We start with a nanobody modelled against a TusA family sulfurtransferase from Vibrio, its three CDR loops lying across the target's β-strands and reaching the N-terminal loop.

Here is the target: MADNLLDLRSERCPMALLLAKRFIKKHTSNTMIGILVQDKSSCHDIERYIKAQGFAYSIEHDEGECLISLKKDN

And here is the starting nanobody: QVQLQESGGGLVQAGGSLRLSCAASGHSLRRFQVGWFRQAPGKEREFVGAITKRNDDTSYADSVKDRFTISRDNAKNTVYLEMNNLKPEDTAVYYCAAGLTFGGITEDENEYTYWGQGTQVTVSS

Structure prediction before any mutation:
């Protein structure tokens, strides 16, 4: 069950953000985390949260999907 | 979940060639950096080479440079390790691994999240 990629492609606001927050919080520091989202509003909301937390991250858009990669360093 | 399965291992004579496959299910490998590692009996697992997720740039350990080639076939969701001019010291269990890292190729196995079960390659003299 130690999966670091969360697939939220079937979720929309506000549930996608809530699930992303929960997923990020349960992982330890120095963990690479991936979040896969299809809903554009959810991608933006999750990015805003990650940026506010100060995590290093990258976002890739491919075929209408958004992959958020982050390093949990707090 | 990403699940990785290596295949293509076996016994080969020194100087020979072998192609390993790393097939993925659950997610497309094009979203991951894919690395190959190997572990000989009684030794630590070592980096062999990797391919990036964006532009398919590759990097290799010095010991295999010019002999091994990594390629990606996104249509088959598979990454390959083509091994040429094999030597007895290449004998090991070979693992593919997928990582969510960004910012370039990493040789650090701790940066790779998902791992296959490994496939044995044995090179006889």
């Amino acid at each position: 069950m130690a999966d670091n990629l969360l697939d939220l492609r079937s979720e929309r606001c506000p549930m996608a953000l809530l699930l992303a927050k929960r997923f990020i919080k349960k992982h330890t520091s120095n963990t690479m985390i991936g979040i896969l989202v299809q809903d554009k509003s959810s991608c933006h909301d999750i990015e805003r949260y990650i940026k506010a937390q100060g995590f290093a991250y990258s976002i890739e858009h491919d075929e209408g999907e958004c992959l958020i990669s982050l390093k949990k360093d707090n | 979940q990403v699940q990785l399965q290596e295949s293509g291992g076996g016994l080969v004579q020194a100087g020979g060639s072998l192609r390993l496959s790393c097939a993925a299910s659950g997610h497309s490998l094009r979203r991951f950096q894919v690395g190959w590692f190997r572990q000989a009996p009684g030794k630590e697992r070592e980096f062999v080479g990797a391919i990036t997720k964006r532009n398919d740039d590759t990097s290799y350990a010095d010991s295999v440079k010019d002999r091994f080639t990594i390629s990606r076939d996104n249509a088959k969701n598979t990454v390959y390790l083509e091994m040429n001019n094999l030597k007895p010291e290449d004998t090991a269990v070979y693992y593919c691994a997928a990582g969510l890292t960004f910012g370039g190729i990493t040789e650090d196995e701790n940066e790779y999240t998902y791992w296959g079960q490994g496939t044995q390659v044995t090179v006889s003299s």

In the binder's CDR3, L100 and F102 rest on the strands around target M32, while Y114 holds the target's N-terminal segment. CDR1 covers target L5, L36 and L67, and basic side chains from CDR1 and CDR2 meet an acidic stretch between target E60 and E65. Every structure and outcome you will see comes from computation, with nothing measured at the bench. Each candidate carries binder mutations made on the best design so far, the incumbent, and is compared with it.

Our first candidate is H27Y/L100H/T101M. H27 lies against target L5 and D7, L100 against target N4, M32, I33 and G34, and T101 just grazes target M32. Predicted binding is sharply reduced. No reliable pose emerges; a polar ring may suit the leucine's site poorly, but we cannot separate the three mutations.

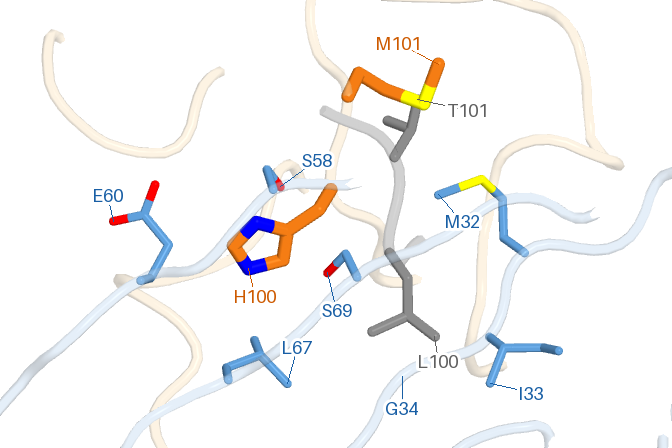
L100H/T101M near target M32, I33 and G34, with old side chains gray, new ones orange and target residues blue. Only one of the repeated predictions is pictured each time, with dashes for its possible hydrogen bonds; the description keeps to bonds found in a majority of the models.

Take R54K, in CDR2, where the arginine forms a salt bridge with target E60. Predicted binding is essentially unchanged, and we keep the starting design. The lysine hardly reaches E60, which suggests that this bridge contributes little.

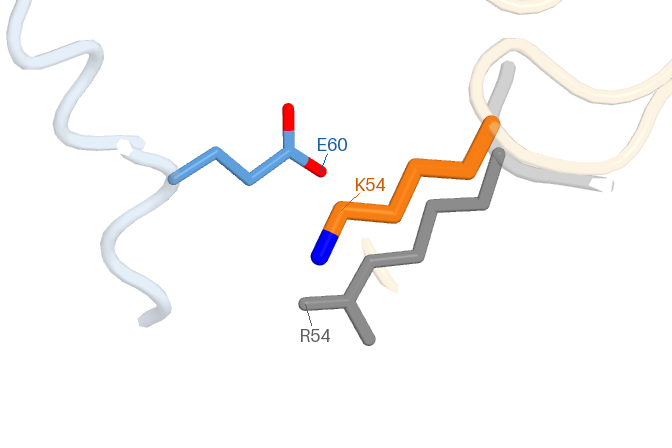
R54K beside target E60.

What about T101D, at the threonine that grazes target M32? It is expected to hurt. The binder can no longer be placed with confidence, possibly because a charge is awkward between two hydrophobic contact residues.

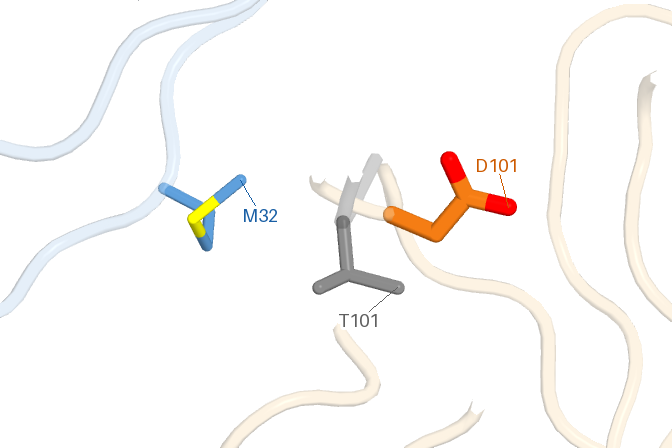
T101D beside target M32.

R54A/L100R/Y114G changes the bridge to target E60, the leucine on target M32 through G34, and the tyrosine that hydrogen-bonds to target D3 and the L5 backbone. This candidate comes out far behind in the prediction, without a dependable pose. Putting a charge on a nonpolar patch and deleting the tyrosine ring are both plausible causes.

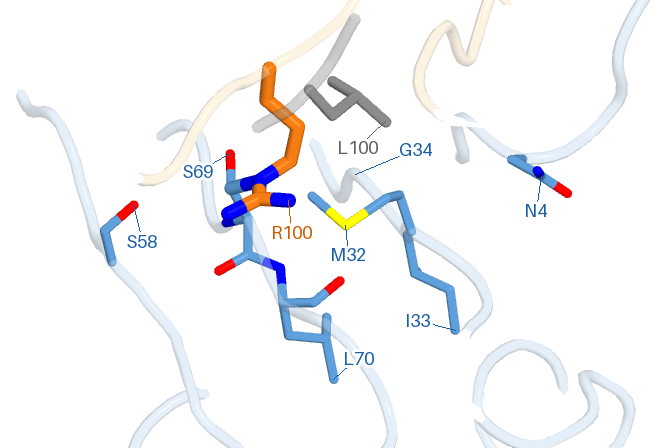
L100R among target N4, M32, I33 and G34.

Now consider R31Y/N55G. R31, in CDR1, lies on target L36 and L67, pairs with E65 and hydrogen-bonds to the D62 backbone; binder N55, in CDR2, makes no lasting contact. Predicted binding is improved, and this becomes the incumbent. Y31 covers target L5 as well as L36 and L67, and hydrogen-bonds to R9 and E65. A ring on the leucines with a hydroxyl for their polar neighbours looks a good match, although G55 may contribute. Elsewhere, binder Q1 gains a backbone hydrogen bond to target D3, while the salt bridges from binder R30 to target D62 and binder R54 to target E60 disappear.

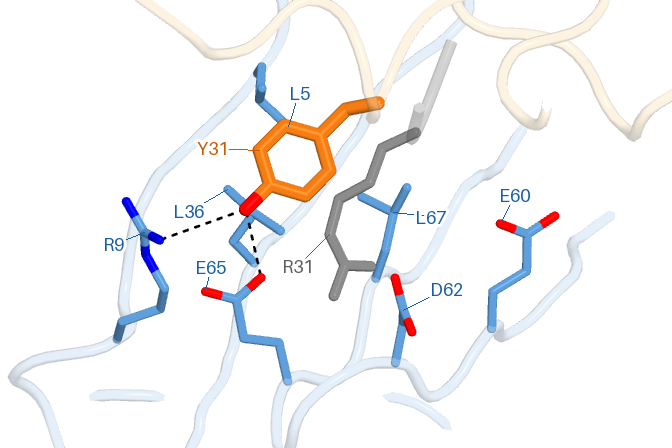
R31Y with target L5, R9, L36, E65 and L67.

On that background comes R30H/L100W. R30 pairs with target E63 and E65 while sitting near the like-charged R9, and binder L100 touches target N4, M32 and I33. The calculation strongly disfavors the pair and finds no convincing pose. Tryptophan may be too bulky, and histidine probably gives up the salt bridges.

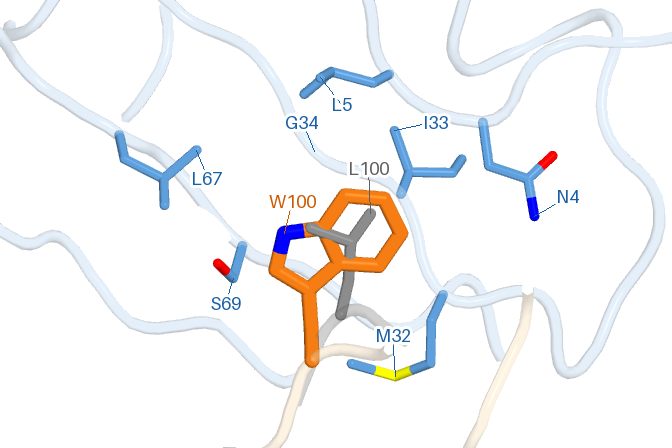
L100W near target N4, M32 and I33.

Y31M/Y114I replaces two tyrosines, one on the target's leucine cluster and one now hydrogen-bonded to target D3 and the N4 backbone. It is predicted to bind much worse. We have no trustworthy pose to inspect, but neither new side chain offers a ring or a hydroxyl.

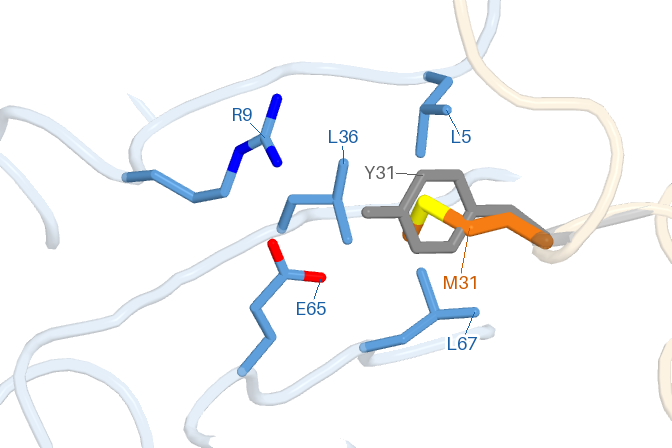
Y31M, laid onto the earlier design's pose, with target L5, R9, L36, E65 and L67.

We turn to F102N. The phenylalanine spreads over target M32, A56, Y57, S69, L70 and K71. Predicted binding is reduced. Asparagine keeps M32 and hydrogen-bonds to target S58, apparently too little to repay the lost packing.

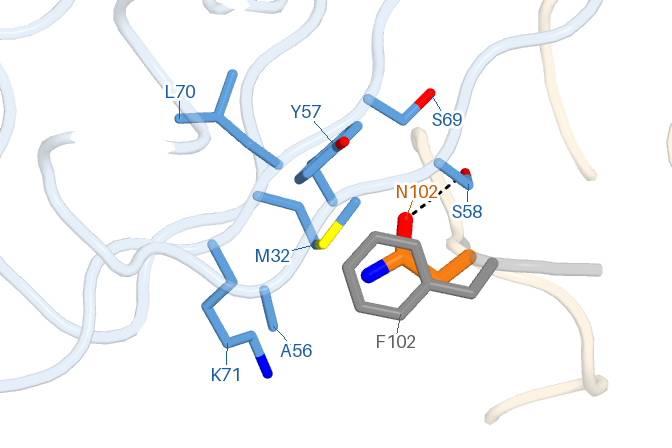
F102N with target M32, A56, Y57 and S58.

F102Y adds a hydroxyl to the ring on that same patch. It comes out behind in the prediction. The tyrosine keeps most of the packing, loses target L70 and makes a backbone hydrogen bond to target S58, while binder K53 and T101 gain bonds to target S69. Those contacts don't readily explain the result; perhaps the site prefers a wholly nonpolar side chain.

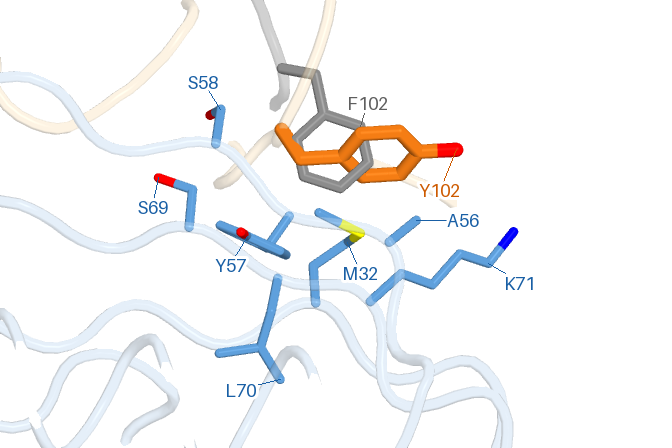
F102Y with target Y57, S58, S69 and L70.

T101S/F102S changes that phenylalanine together with the threonine skimming target M32 and S69. The calculation disfavors it. Both serines make only glancing contact, so the likely cost is leaving the patch uncovered.

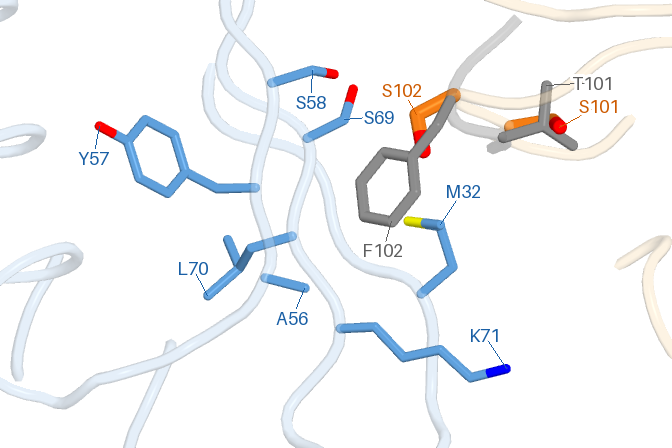
T101S/F102S near target M32, S58 and S69.

Next is R30H/L100F/Y114F, affecting the salt bridges to target E63 and E65, the packing on target N4, M32 and I33, and the hydrogen bonds to target D3 and N4. This combination is predicted to bind worse. F100 finds broad contact, extending to target L5 and S69, but H30 and F114 scarcely engage the target. The lost polar interactions may outweigh the new packing.

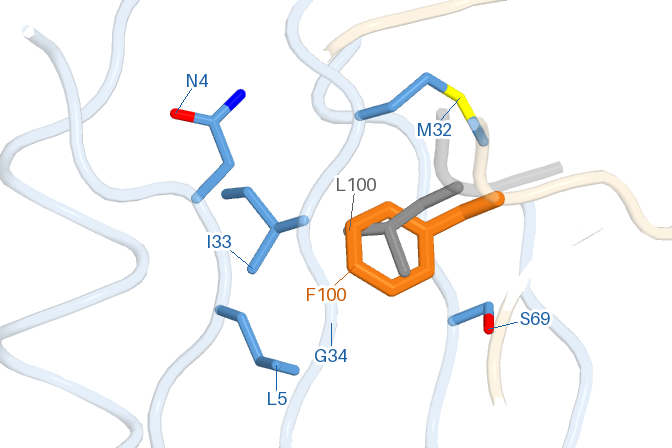
L100F with target L5, M32, I33, G34 and S69.

L100N changes only the leucine on target N4, M32 and I33. The mutation is expected to hurt. Asparagine touches target I33 and G34 but lets go of N4 and M32. Since the two side chains are similar in size, leucine's hydrophobicity probably matters.

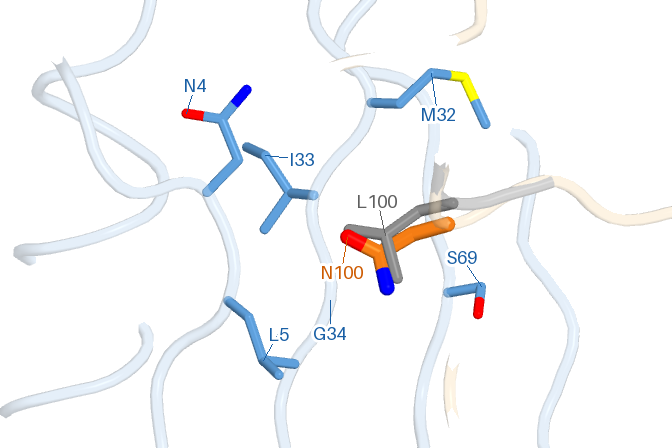
L100N with target N4, M32, I33 and G34.

With F102L we revisit the ring spanning target M32, A56, Y57 and S69 through K71. The calculation favors it, giving us a new incumbent. Leucine keeps all those partners except K71. Set beside asparagine, serine and tyrosine, it suggests that this patch wants nonpolar packing, and that a branched side chain fits more comfortably than a ring.

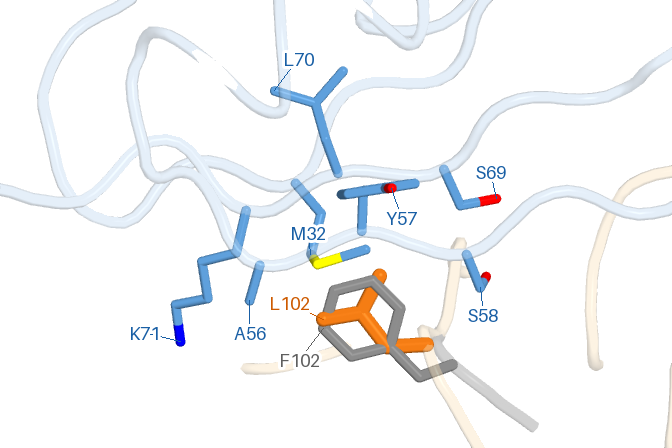
F102L with target M32, A56, Y57, S69, L70 and K71.

In F32Y/R54K, binder F32 rests on target L5, and R54 by now only brushes target E60 and H61. Predicted binding is reduced. Y32 nearly loses L5, K54 grazes target D62, and binder L100 loses its contact with target G34 in the incumbent. Because R54K alone was neutral earlier, suspicion falls on the added hydroxyl.

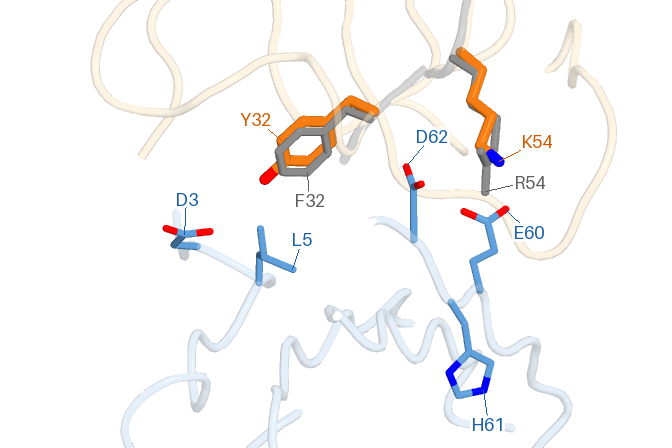
F32Y/R54K with target L5, E60, H61 and D62.

Consider Y31E/L102Y/E111L. Y31 covers the target's leucine cluster, L102 sits by target A56 and Y57, and binder E111 in CDR3 pairs with target K71. The candidate falls far behind in the prediction, and its placement is uncertain. A carboxylate near the leucines and target E65 seems a poor match, though the other two mutations could share the blame.

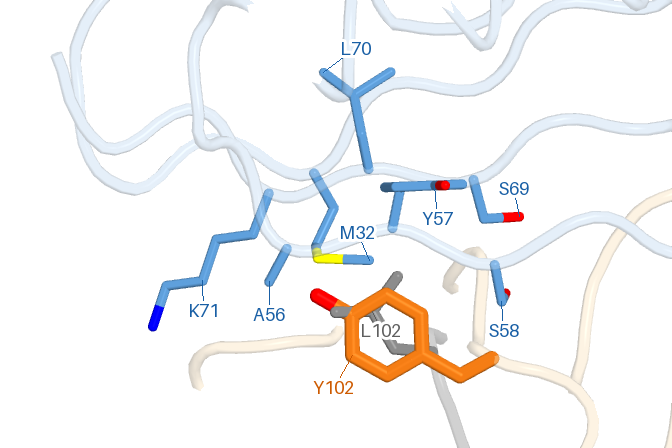
L102Y near target M32, A56, Y57 and K71.

Y31F/Y114L exchanges the tyrosines bonded to target R9 and E65, and to target D3 and N4, for nonpolar residues. Predicted binding is greatly reduced. F31 leaves target L5 and L36 for E60 through D62, still touching E65 and L67, and L114 lies on target A2 and L5. Binder Q1 and H27 also lose their bonds to target D3. The tyrosines' hydrogen bonds may together hold the binder in register.

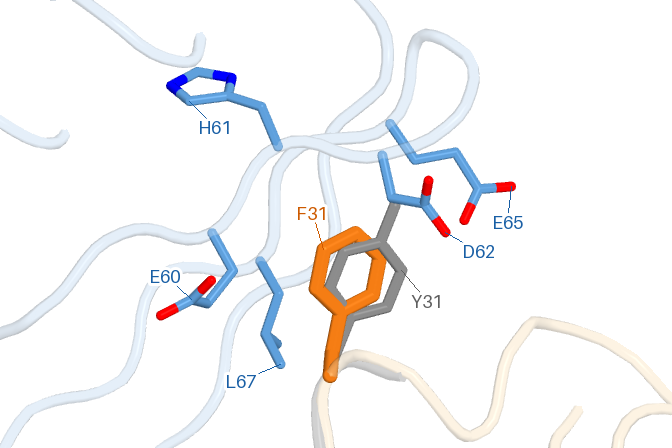
Y31F, with the old binder laid onto the new pose, near target E60, H61, D62, E65 and L67.

Now take Q33L/R54K/G99A, one mutation in each CDR. Q33 and G99 have no consistent target contact, and R54 only brushes target E60 and H61. This candidate comes out ahead in the prediction and becomes the incumbent. None of the new residues steadily touches the target; binder Y31 gains packing on target E65, and binder E111 loses its bridge to target K71. The contacts don't explain the gain, though L33 or A99 might help shape the loops.

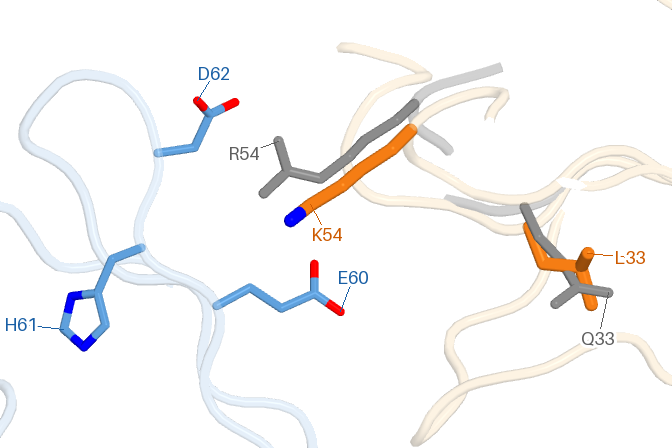
Q33L/R54K with target E60, H61 and D62.

That leaves R31Y/Q33L/R54K/N55G/G99A/F102L as our best design. It is predicted to bind far better than the start, with moderate confidence in the modelled interface.

Here is its sequence: QVQLQESGGGLVQAGGSLRLSCAASGHSLRYFLVGWFRQAPGKEREFVGAITKKGDDTSYADSVKDRFTISRDNAKNTVYLEMNNLKPEDTAVYYCAAALTLGGITEDENEYTYWGQGTQVTVSS

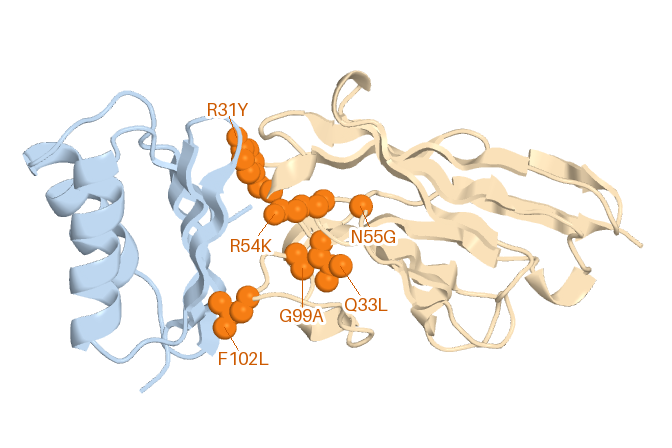
The whole final complex, with the target pale blue, the binder pale orange and side chains that differ from the start as orange spheres.

So what does this target want? The predictions favor hydrophobic cover for its strands: leucine at binder position 100 on target M32 through G34, leucine at 102 on the patch around target A56, Y57 and L70, and probably phenylalanine at 32 against target L5. They favor tyrosine at 31, joining the target's leucine cluster to R9 and E65, and at 114, bonding to the target's N-terminal loop, although neither position was changed alone. Binder R30 and K53 retain salt bridges to target E65 and E60, while the bridge from position 54 appears dispensable. The calculations argue against polar side chains at 100 and 102, aspartate at 101, and giving up both tyrosines for residues that can only pack.